# Reshaping a nanobody against an Arm DNA-binding domain

The target is an Arm DNA-binding domain-containing protein from Bacteroidota.

Target sequence: MKSNFHLLFYIRKQKNYKGSTMPIYMRITVNGKRADMSAGRDCDPTKWNSHSGRGIGTKEEIKALNNYLDSLQTKLQNAHYRA

Starting nanobody, numbered sequentially: EVQLQASGGGLVQPGGSLRLSCAASGITVEYAFMSWYRQAPGKQREVVATIYILGNTNYQDSVEGRFTISRDMAKNTVYLQMNSLKPEDTAVYFCNAETPFRGLSDYWGQGTQVTVSS

Backbone model:
């Protein structure tokens, strides 16, 4: 395998959620070493798909969020392979 | 070796302004999450402002609208513009870099003292 870079976007759903947004985190694994850090965006947990690590739906705010997450993943992957 | 050199602190009266600088070497600020933290005596270190890899920012509620984090890619430097300073902003300010690529580690600069006295 040529790469050991793995990235997962996630949020943590809260009991008694009342329509507020929650920070999206990213979990980065490079050569078996993991780190979790903020992804720099928030999402309503009820509009989040934990399997895909992306927002659910076709509304413009969700499309913008998913474009942001795509760009972040691409930038981090590019930085990893160039290093 | 990664080095973060914070500067620009000082003594200022309430309502005044200061600009903190964090010159980085050994990392590229474009590919790191850069943050300013502060720590007042007897208190825990707290995050004040963050600029993320894609250039978006986040601020502690108490400084939003008064402080601005920015970066200059050509100088590999991060700034914190602090306006409308209040005595409660008195603290040692620290520059922090977090990168997933150098062992998923964070790096800290030496602090710079900011004192706002009335």
């Amino acid at each position: 395998m040529k790469s050991n870079f793995h990235l997962l976007f996630y949020i943590r759903k809260q009991k008694n959620y009342k329509g507020s947004t929650m920070p999206i985190y990213m979990r980065i694994t490079v050569n078996g070493k993991r780190a979790d850090m903020s992804a720099g965006r928030d999402c309503d947990p009820t509009k989040w798909n934990s399997h895909s690590g992306r927002g659910i739906g076709t509304k413009e705010e969700i499309k913008a969020l998913n474009n942001y997450l795509d760009s972040l993943q691409t930038k981090l992957q590019n930085a990893h392979y160039r290093a | 070796e990664v080095q973060l050199q914070a500067s620009g602190g000082g003594l200022v009266q309430p309502g005044g302004s200061l600009r903190l600088s964090c010159a980085a070497s050994g990392i590229t600020v474009e590919y790191a999450f850069m943050s300013w933290y502060r720590q007042a005596p007897g208190k825990q270190r707290e995050v004040v402002a963050t600029i993320y890899i894609l250039g978006n920012t986040n601020y502690q509620d108490s400084v939003e609208g008064r402080f601005t984090i920015s970066r200059d890619m050509a100088k590999n430097t991060v700034y914190l513009q602090m306006n409308s300073l209040k005595p409660e902003d008195t603290a040692v300010y620290f520059c922090n870099a977090e990168t997933p690529f150098r062992g998923l580690s964070d790096y800290w600069g030496q602090g710079t003292q900011v004192t706002v006295s009335s």

Every structure and binding outcome here is a computer prediction, with nothing measured in the lab.

## CDR3 and the flanking loops

The first variant changes phenylalanine 33 to arginine and phenylalanine 101 to leucine. In the starting binder, Phe33 rests on the target's Met26 and Met37, and Phe101 on its Phe5, Leu76, Ala79 and His80. The variant is predicted to bind far better and becomes the parent, the design to beat. Both new side chains only graze the target, though the binder's Pro100 now reaches target Leu76. The contacts do not explain so large a gain.

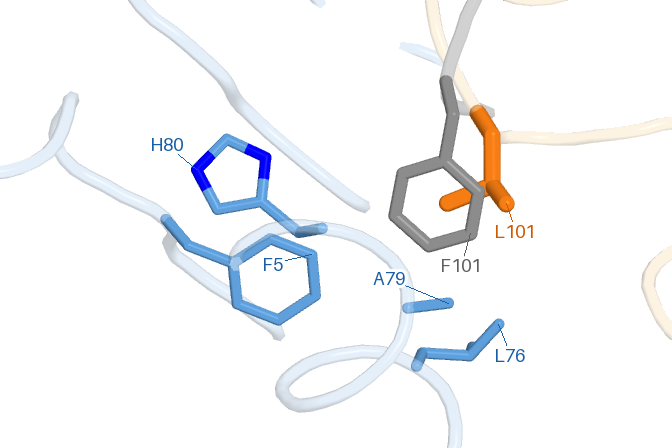
Phenylalanine 101 to leucine, with the old side chain gray, the new one orange, and target Phe5, Leu76, Ala79 and His80 blue. Here and below, any dashes link polar atoms that lie close in one sampled model; the text follows the consensus of the predictions, so the two can differ.

Next come asparagine 58 to lysine, threonine 99 to alanine and serine 105 to glycine. Only Thr99 touches the target, lightly, at Met37. Together the changes favor predicted binding and are kept. Lys58 forms a salt bridge with target Asp42, and Leu101 settles against target Phe5 and Leu76. Either could contribute.

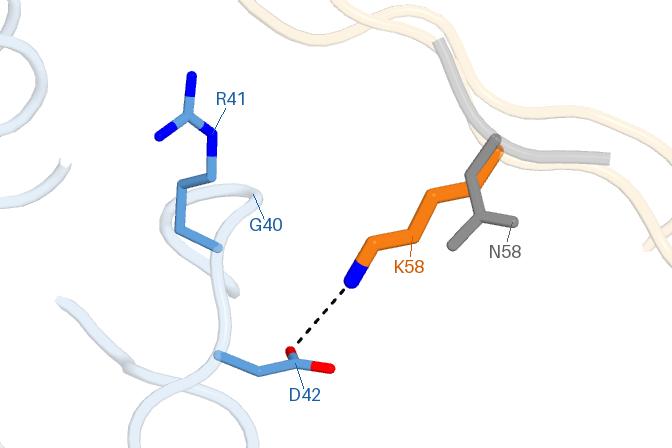
Asparagine 58 to lysine, beside target Gly40, Arg41 and Asp42.

Tyrosine 31 to glutamate, lysine 58 to methionine and leucine 101 to isoleucine follow. Tyr31 lies on target Lys75 and Ala79, Lys58 pairs with Asp42, and Leu101 occupies the patch around Leu76. This variant loses much of its predicted affinity. Glu31 finds target Arg82 but leaves Lys75, Met58 has no steady partner, and Ile101 misses Phe5 and His80. The new charge pair apparently cannot cover the losses.

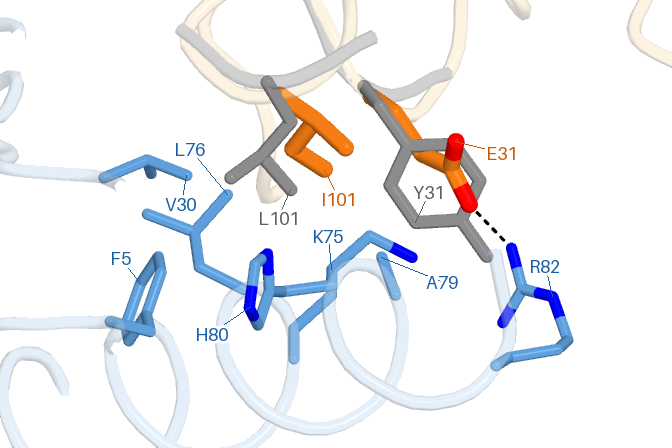
Leucine 101 to isoleucine and tyrosine 31 to glutamate, with target Phe5, Lys75, Leu76, Ala79 and Arg82.

The same positions, from the same contacts, now take tyrosine 31 to phenylalanine, lysine 58 to glutamate and leucine 101 to tyrosine. Next to the parent, modelled binding is far worse. Phe31 keeps its neighbors, but Glu58 cannot pair with the target's acidic Asp42, and Tyr101 shifts from target Phe5 and Leu76 toward Val30. The larger ring may fit that patch poorly.

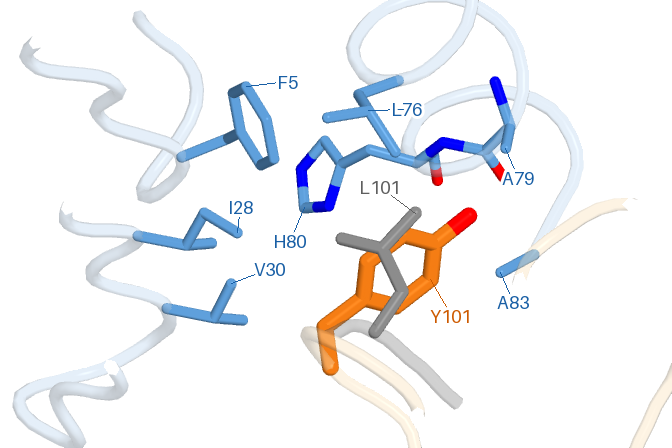
Leucine 101 to tyrosine, among target Phe5, Val30, Leu76 and Ala79.

## CDR2 between the target's loop and helix

Tyrosine 52 to asparagine, leucine 54 to tryptophan and glutamate 98 to glycine come together. Tyr52 covers target Ala39 and Gly40, Leu54 lies along helix residues Tyr68, Ser71, Leu72 and Lys75, and Glu98 touches Met37. The set strongly disfavors predicted binding, and no reliable complex emerges. Lost packing at 52 and 98 or crowding at 54 could be responsible.

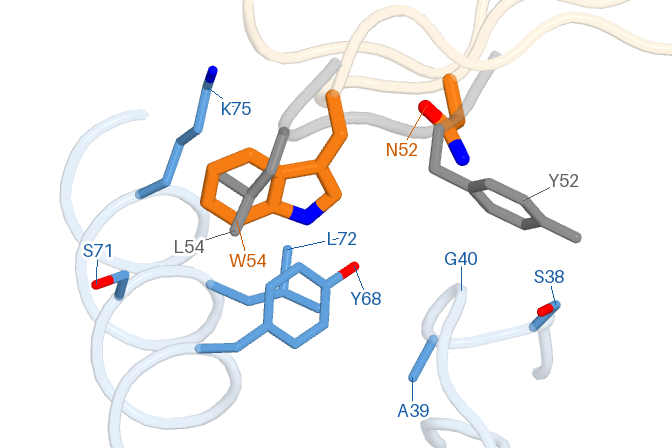
Leucine 54 to tryptophan and tyrosine 52 to asparagine, near target Ala39, Gly40, Tyr68 and Leu72.

Another variant changes tyrosine 52 to leucine, asparagine 56 to proline and proline 100 to leucine. Besides Tyr52's loop contacts, these involve Asn56's hydrogen bonds to target Tyr68 and the Gly40 backbone, and Pro100's packing on Ile28 and Met37. Predicted affinity falls sharply, with no trustworthy placement. Proline cannot supply asparagine's side-chain hydrogen bonds, and moving prolines may reshape both loops.

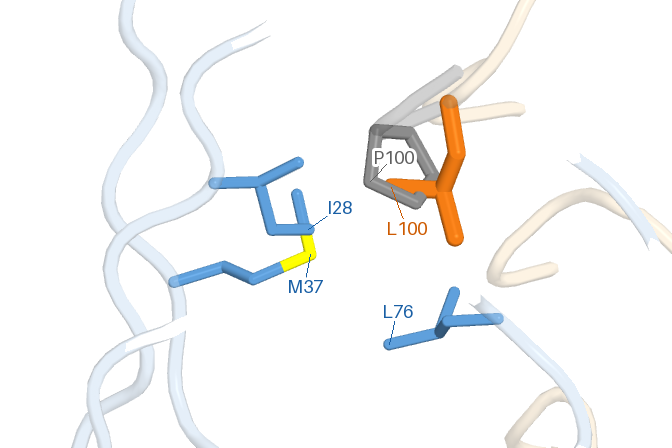
Proline 100 to leucine, with target Ile28, Met37 and Leu76.

Tyrosine 52 to aspartate is then paired with isoleucine 53 to valine. Tyr52 sits on the target's loop, while Ile53 packs on target Leu72 and Lys75 and hydrogen-bonds to Lys75 through its backbone. The variant is expected to bind far worse than the parent, and its position is uncertain. Replacing a broad ring with a small charge seems the harsher change, though neither is tested alone.

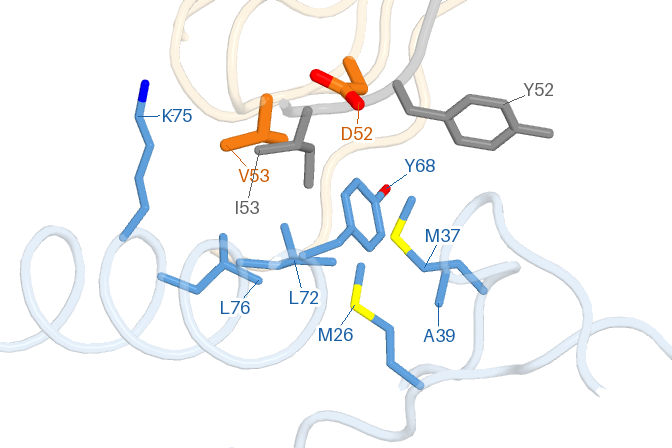
Isoleucine 53 to valine and tyrosine 52 to aspartate, near target Ala39, Leu72 and Lys75.

## Around Met37 and Leu76

Now arginine 33 goes to valine, glutamate 98 to asparagine and leucine 101 to isoleucine. Arg33 and Glu98 both touch target Met37, and Leu101 contacts Phe5, Leu76, Ala79 and His80. The changes favor computed binding, making this the new parent. Val33 and Asn98 stay on Met37, and Ile101 loses only His80. The binder's Ile53 and Pro100 gain target Leu76, and Arg102 hydrogen-bonds to the target's Ala79 backbone, although Ile53's own hydrogen bond goes. Closer nonpolar packing may explain the gain. It also suggests that isoleucine alone did not cause the earlier loss.

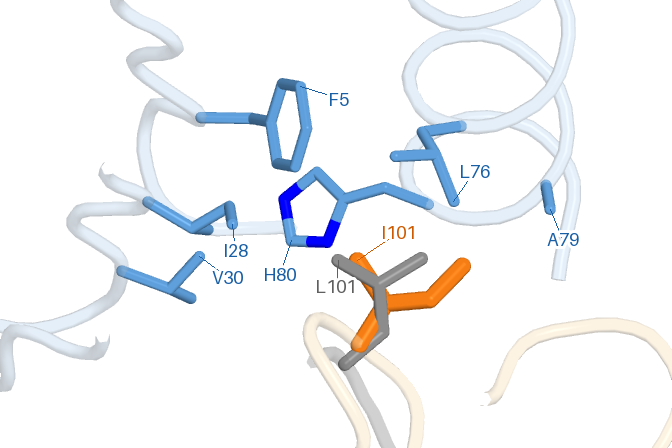
Leucine 101 to isoleucine, among target Phe5, Leu76, Ala79 and His80.

Leucine 54 to alanine and leucine 104 to phenylalanine alter opposite edges. Leu54 touches target Tyr68, Ser71 and Leu72, and Leu104 touches Lys33 and Ala35. The variant loses predicted affinity. Phe104 adds target Arg34, but Ala54 reaches only Tyr68, and both Pro100 and Ile101 shed packing. Alanine is probably too short to span the helix surface.

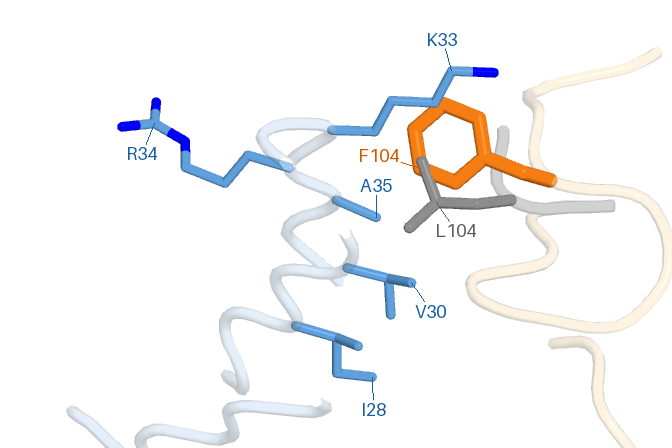
Leucine 104 to phenylalanine, beside target Lys33, Arg34 and Ala35.

The next changes are tyrosine 31 to leucine, isoleucine 53 to asparagine and asparagine 98 to leucine. Tyr31 contacts target Lys75 and Ala79, Ile53 contacts Leu72, Lys75 and Leu76, and Asn98 contacts Met37. Against the parent, predicted binding is far worse, without a dependable arrangement. A polar amide facing the target's leucines is one plausible cause.

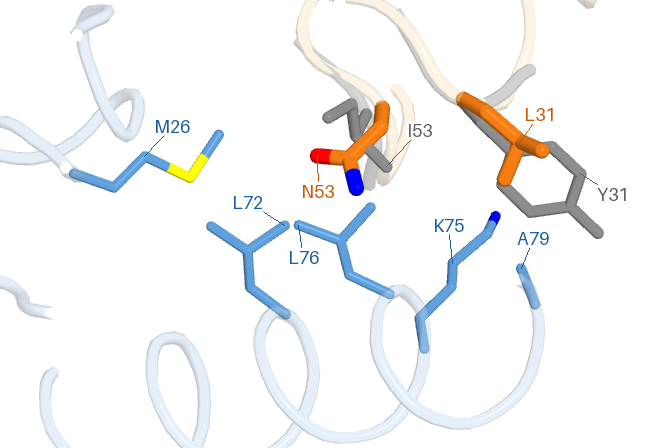
Isoleucine 53 to asparagine and tyrosine 31 to leucine, laid onto the parent's pose by target Leu72, Lys75, Leu76 and Ala79.

Valine 33 to proline comes with isoleucine 101 to alanine. Val33 rests on target Met37, and Ile101 on Phe5, Leu76 and Ala79. The pair heavily disfavors modelled binding. Pro33 keeps Met37, but Ala101 ends up at target Asp36, and Tyr52 and Ile53 lose packing. The binder seems to shift, perhaps because a methyl group cannot anchor CDR3.

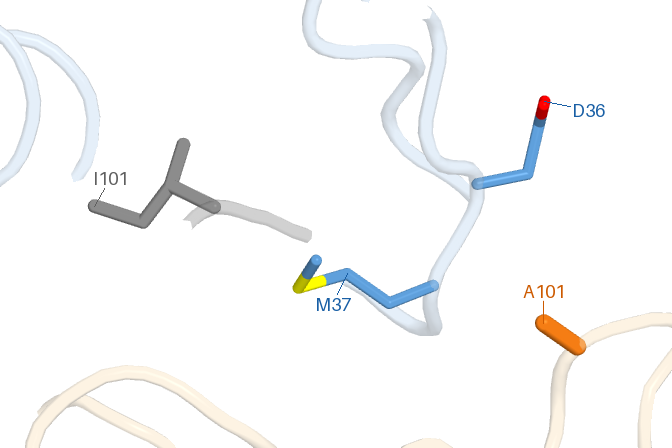
Isoleucine 101 to alanine, with the parent laid onto the new pose near target Asp36 and Met37.

## The helix face and its borders

Tyrosine 31 to phenylalanine, leucine 54 to arginine and asparagine 98 to aspartate follow. Tyr31 and Leu54 lie along the target's helix, at Lys75 and Leu72 among others, and Asn98 meets its Met37. The variant loses a great deal of predicted affinity and finds no convincing fit. Arginine may suit this helix poorly, given its nonpolar surface and the positive Lys75 nearby.

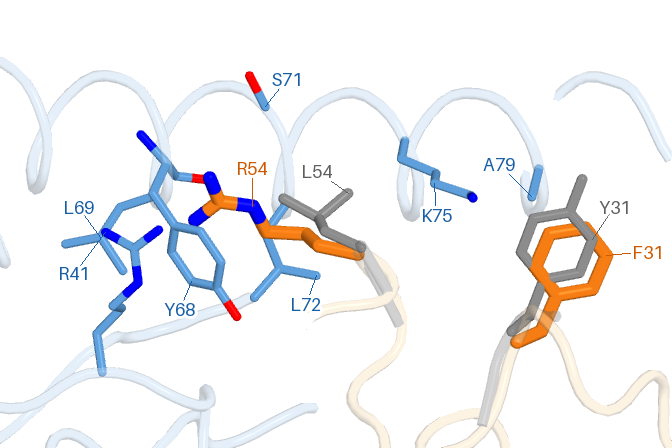
Leucine 54 to arginine and tyrosine 31 to phenylalanine, laid onto the parent's pose along target Tyr68, Leu72, Lys75 and Ala79.

Then come tyrosine 52 to phenylalanine, asparagine 98 to glutamate and alanine 99 to threonine. Tyr52 covers target Ser38, Ala39 and Gly40, Asn98 touches Met37, and Ala99 brushes it. The variant is predicted to bind about as well as the parent, which stays. Phe52 retains Ser38 and Gly40, and positions 98 and 99 keep their contacts. The ring at 52 likely matters more than its hydroxyl.

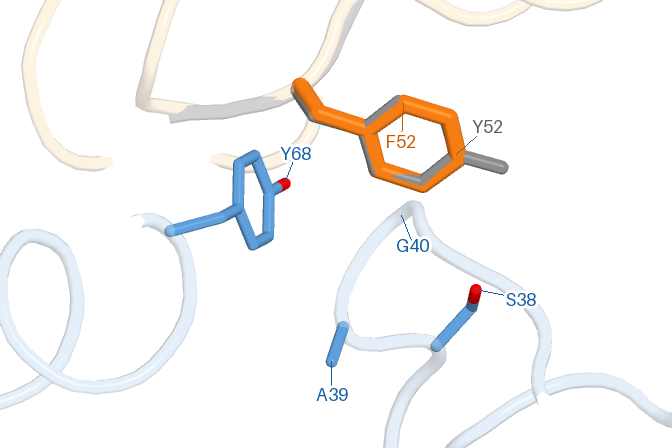
Tyrosine 52 to phenylalanine, over target Ser38, Ala39 and Gly40.

Glutamate 30 to aspartate accompanies tyrosine 31 to phenylalanine. Glu30 packs and forms a salt bridge with target Lys75, and Tyr31 touches Lys75 and Ala79. Applied to the parent, they disfavor predicted binding. The bridge and ring contacts survive, but Asp30 swaps packing for a backbone hydrogen bond, while Tyr52 loses target Ala39 and Ile53 loses Leu76. The shorter acid may pull the binder slightly out of place.

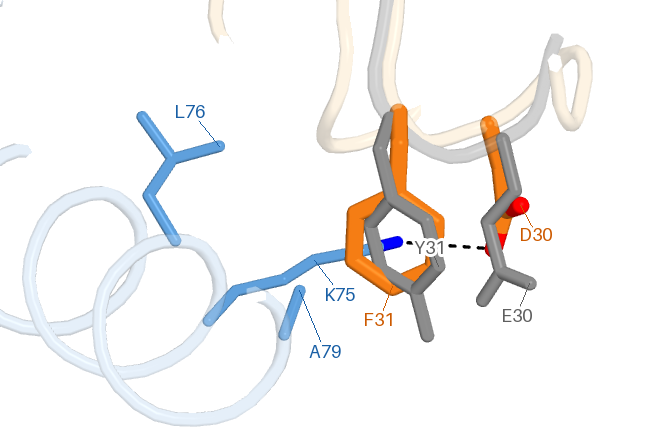
Tyrosine 31 to phenylalanine and glutamate 30 to aspartate, with target Lys75, Leu76 and Ala79.

Isoleucine 53 to threonine joins proline 100 to leucine and leucine 104 to methionine. Ile53 lies on the target's helix, Pro100 bridges its Ile28, Met37 and Leu76, and Leu104 meets its Lys33 and Ala35. Computed affinity drops steeply, leaving the pose unresolved. Added polarity at 53 or the loss of proline's rigidity could be the reason.

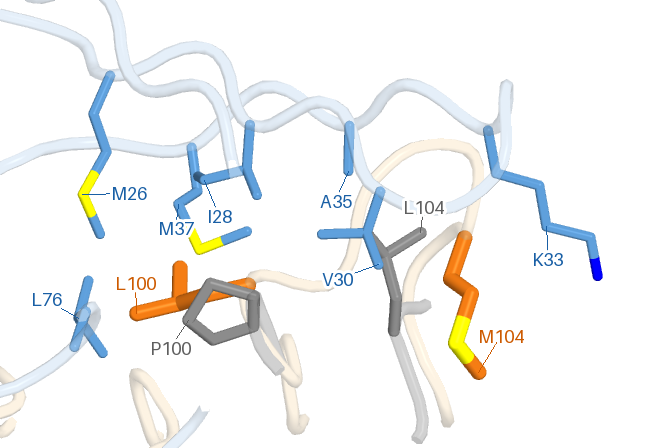
Proline 100 to leucine and leucine 104 to methionine, laid onto the parent's pose near target Ile28, Lys33, Ala35 and Met37.

Tyrosine 31 to serine is combined with isoleucine 101 to leucine. Both original residues touch target Ala79, with Tyr31 also on Lys75 and Ile101 on Phe5 and Leu76. Predicted binding is worse than the parent's. Leu101 keeps its patch and adds His80, but Ser31 hardly reaches the target and Arg102 lets go of Ala79. Since leucine served earlier parents, the missing ring is the likelier cause.

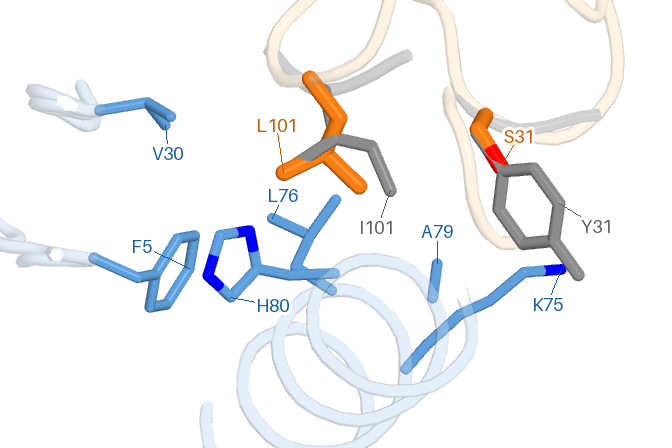
Isoleucine 101 to leucine and tyrosine 31 to serine, with target Phe5, Lys75, Leu76, Ala79 and His80.

## What the target wants

The best design is the parent carrying Val33, Lys58, Asn98, Ala99, Ile101 and Gly105, predicted to bind far better than the start.

Final sequence: EVQLQASGGGLVQPGGSLRLSCAASGITVEYAVMSWYRQAPGKQREVVATIYILGNTKYQDSVEGRFTISRDMAKNTVYLQMNSLKPEDTAVYFCNANAPIRGLGDYWGQGTQVTVSS

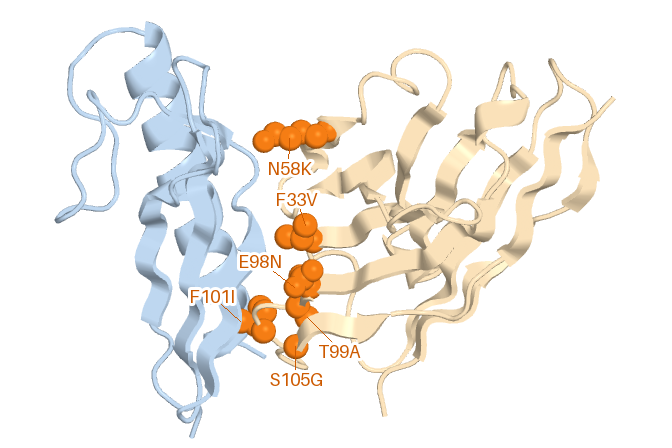
The final complex, with the target pale blue, the binder pale orange and changed side chains as orange spheres.

Because changes came in groups, these preferences are inferences. The predictions favor medium-sized aliphatic side chains against the target's helix: the binder's Ile53 and Leu54 around Leu72, and isoleucine or leucine at 101 around Phe5, Leu76 and Ala79. Pro100 links that helix to target Ile28 and Met37, with Val33 also on Met37.

At the rim, the predictions favor Glu30 and Tyr31 on target Lys75, an aromatic ring at 52 over Ser38 to Gly40, and Asn56 bonding to Gly40 and Tyr68. Positions 98 and 99 allow some variation. Lys58 persists, but its salt bridge is absent from the final model.

The models argue against polar residues at 53, alanine, tryptophan or arginine at 54, alanine or tyrosine at 101, leucine at 100, and removing the ring at 31 or 52.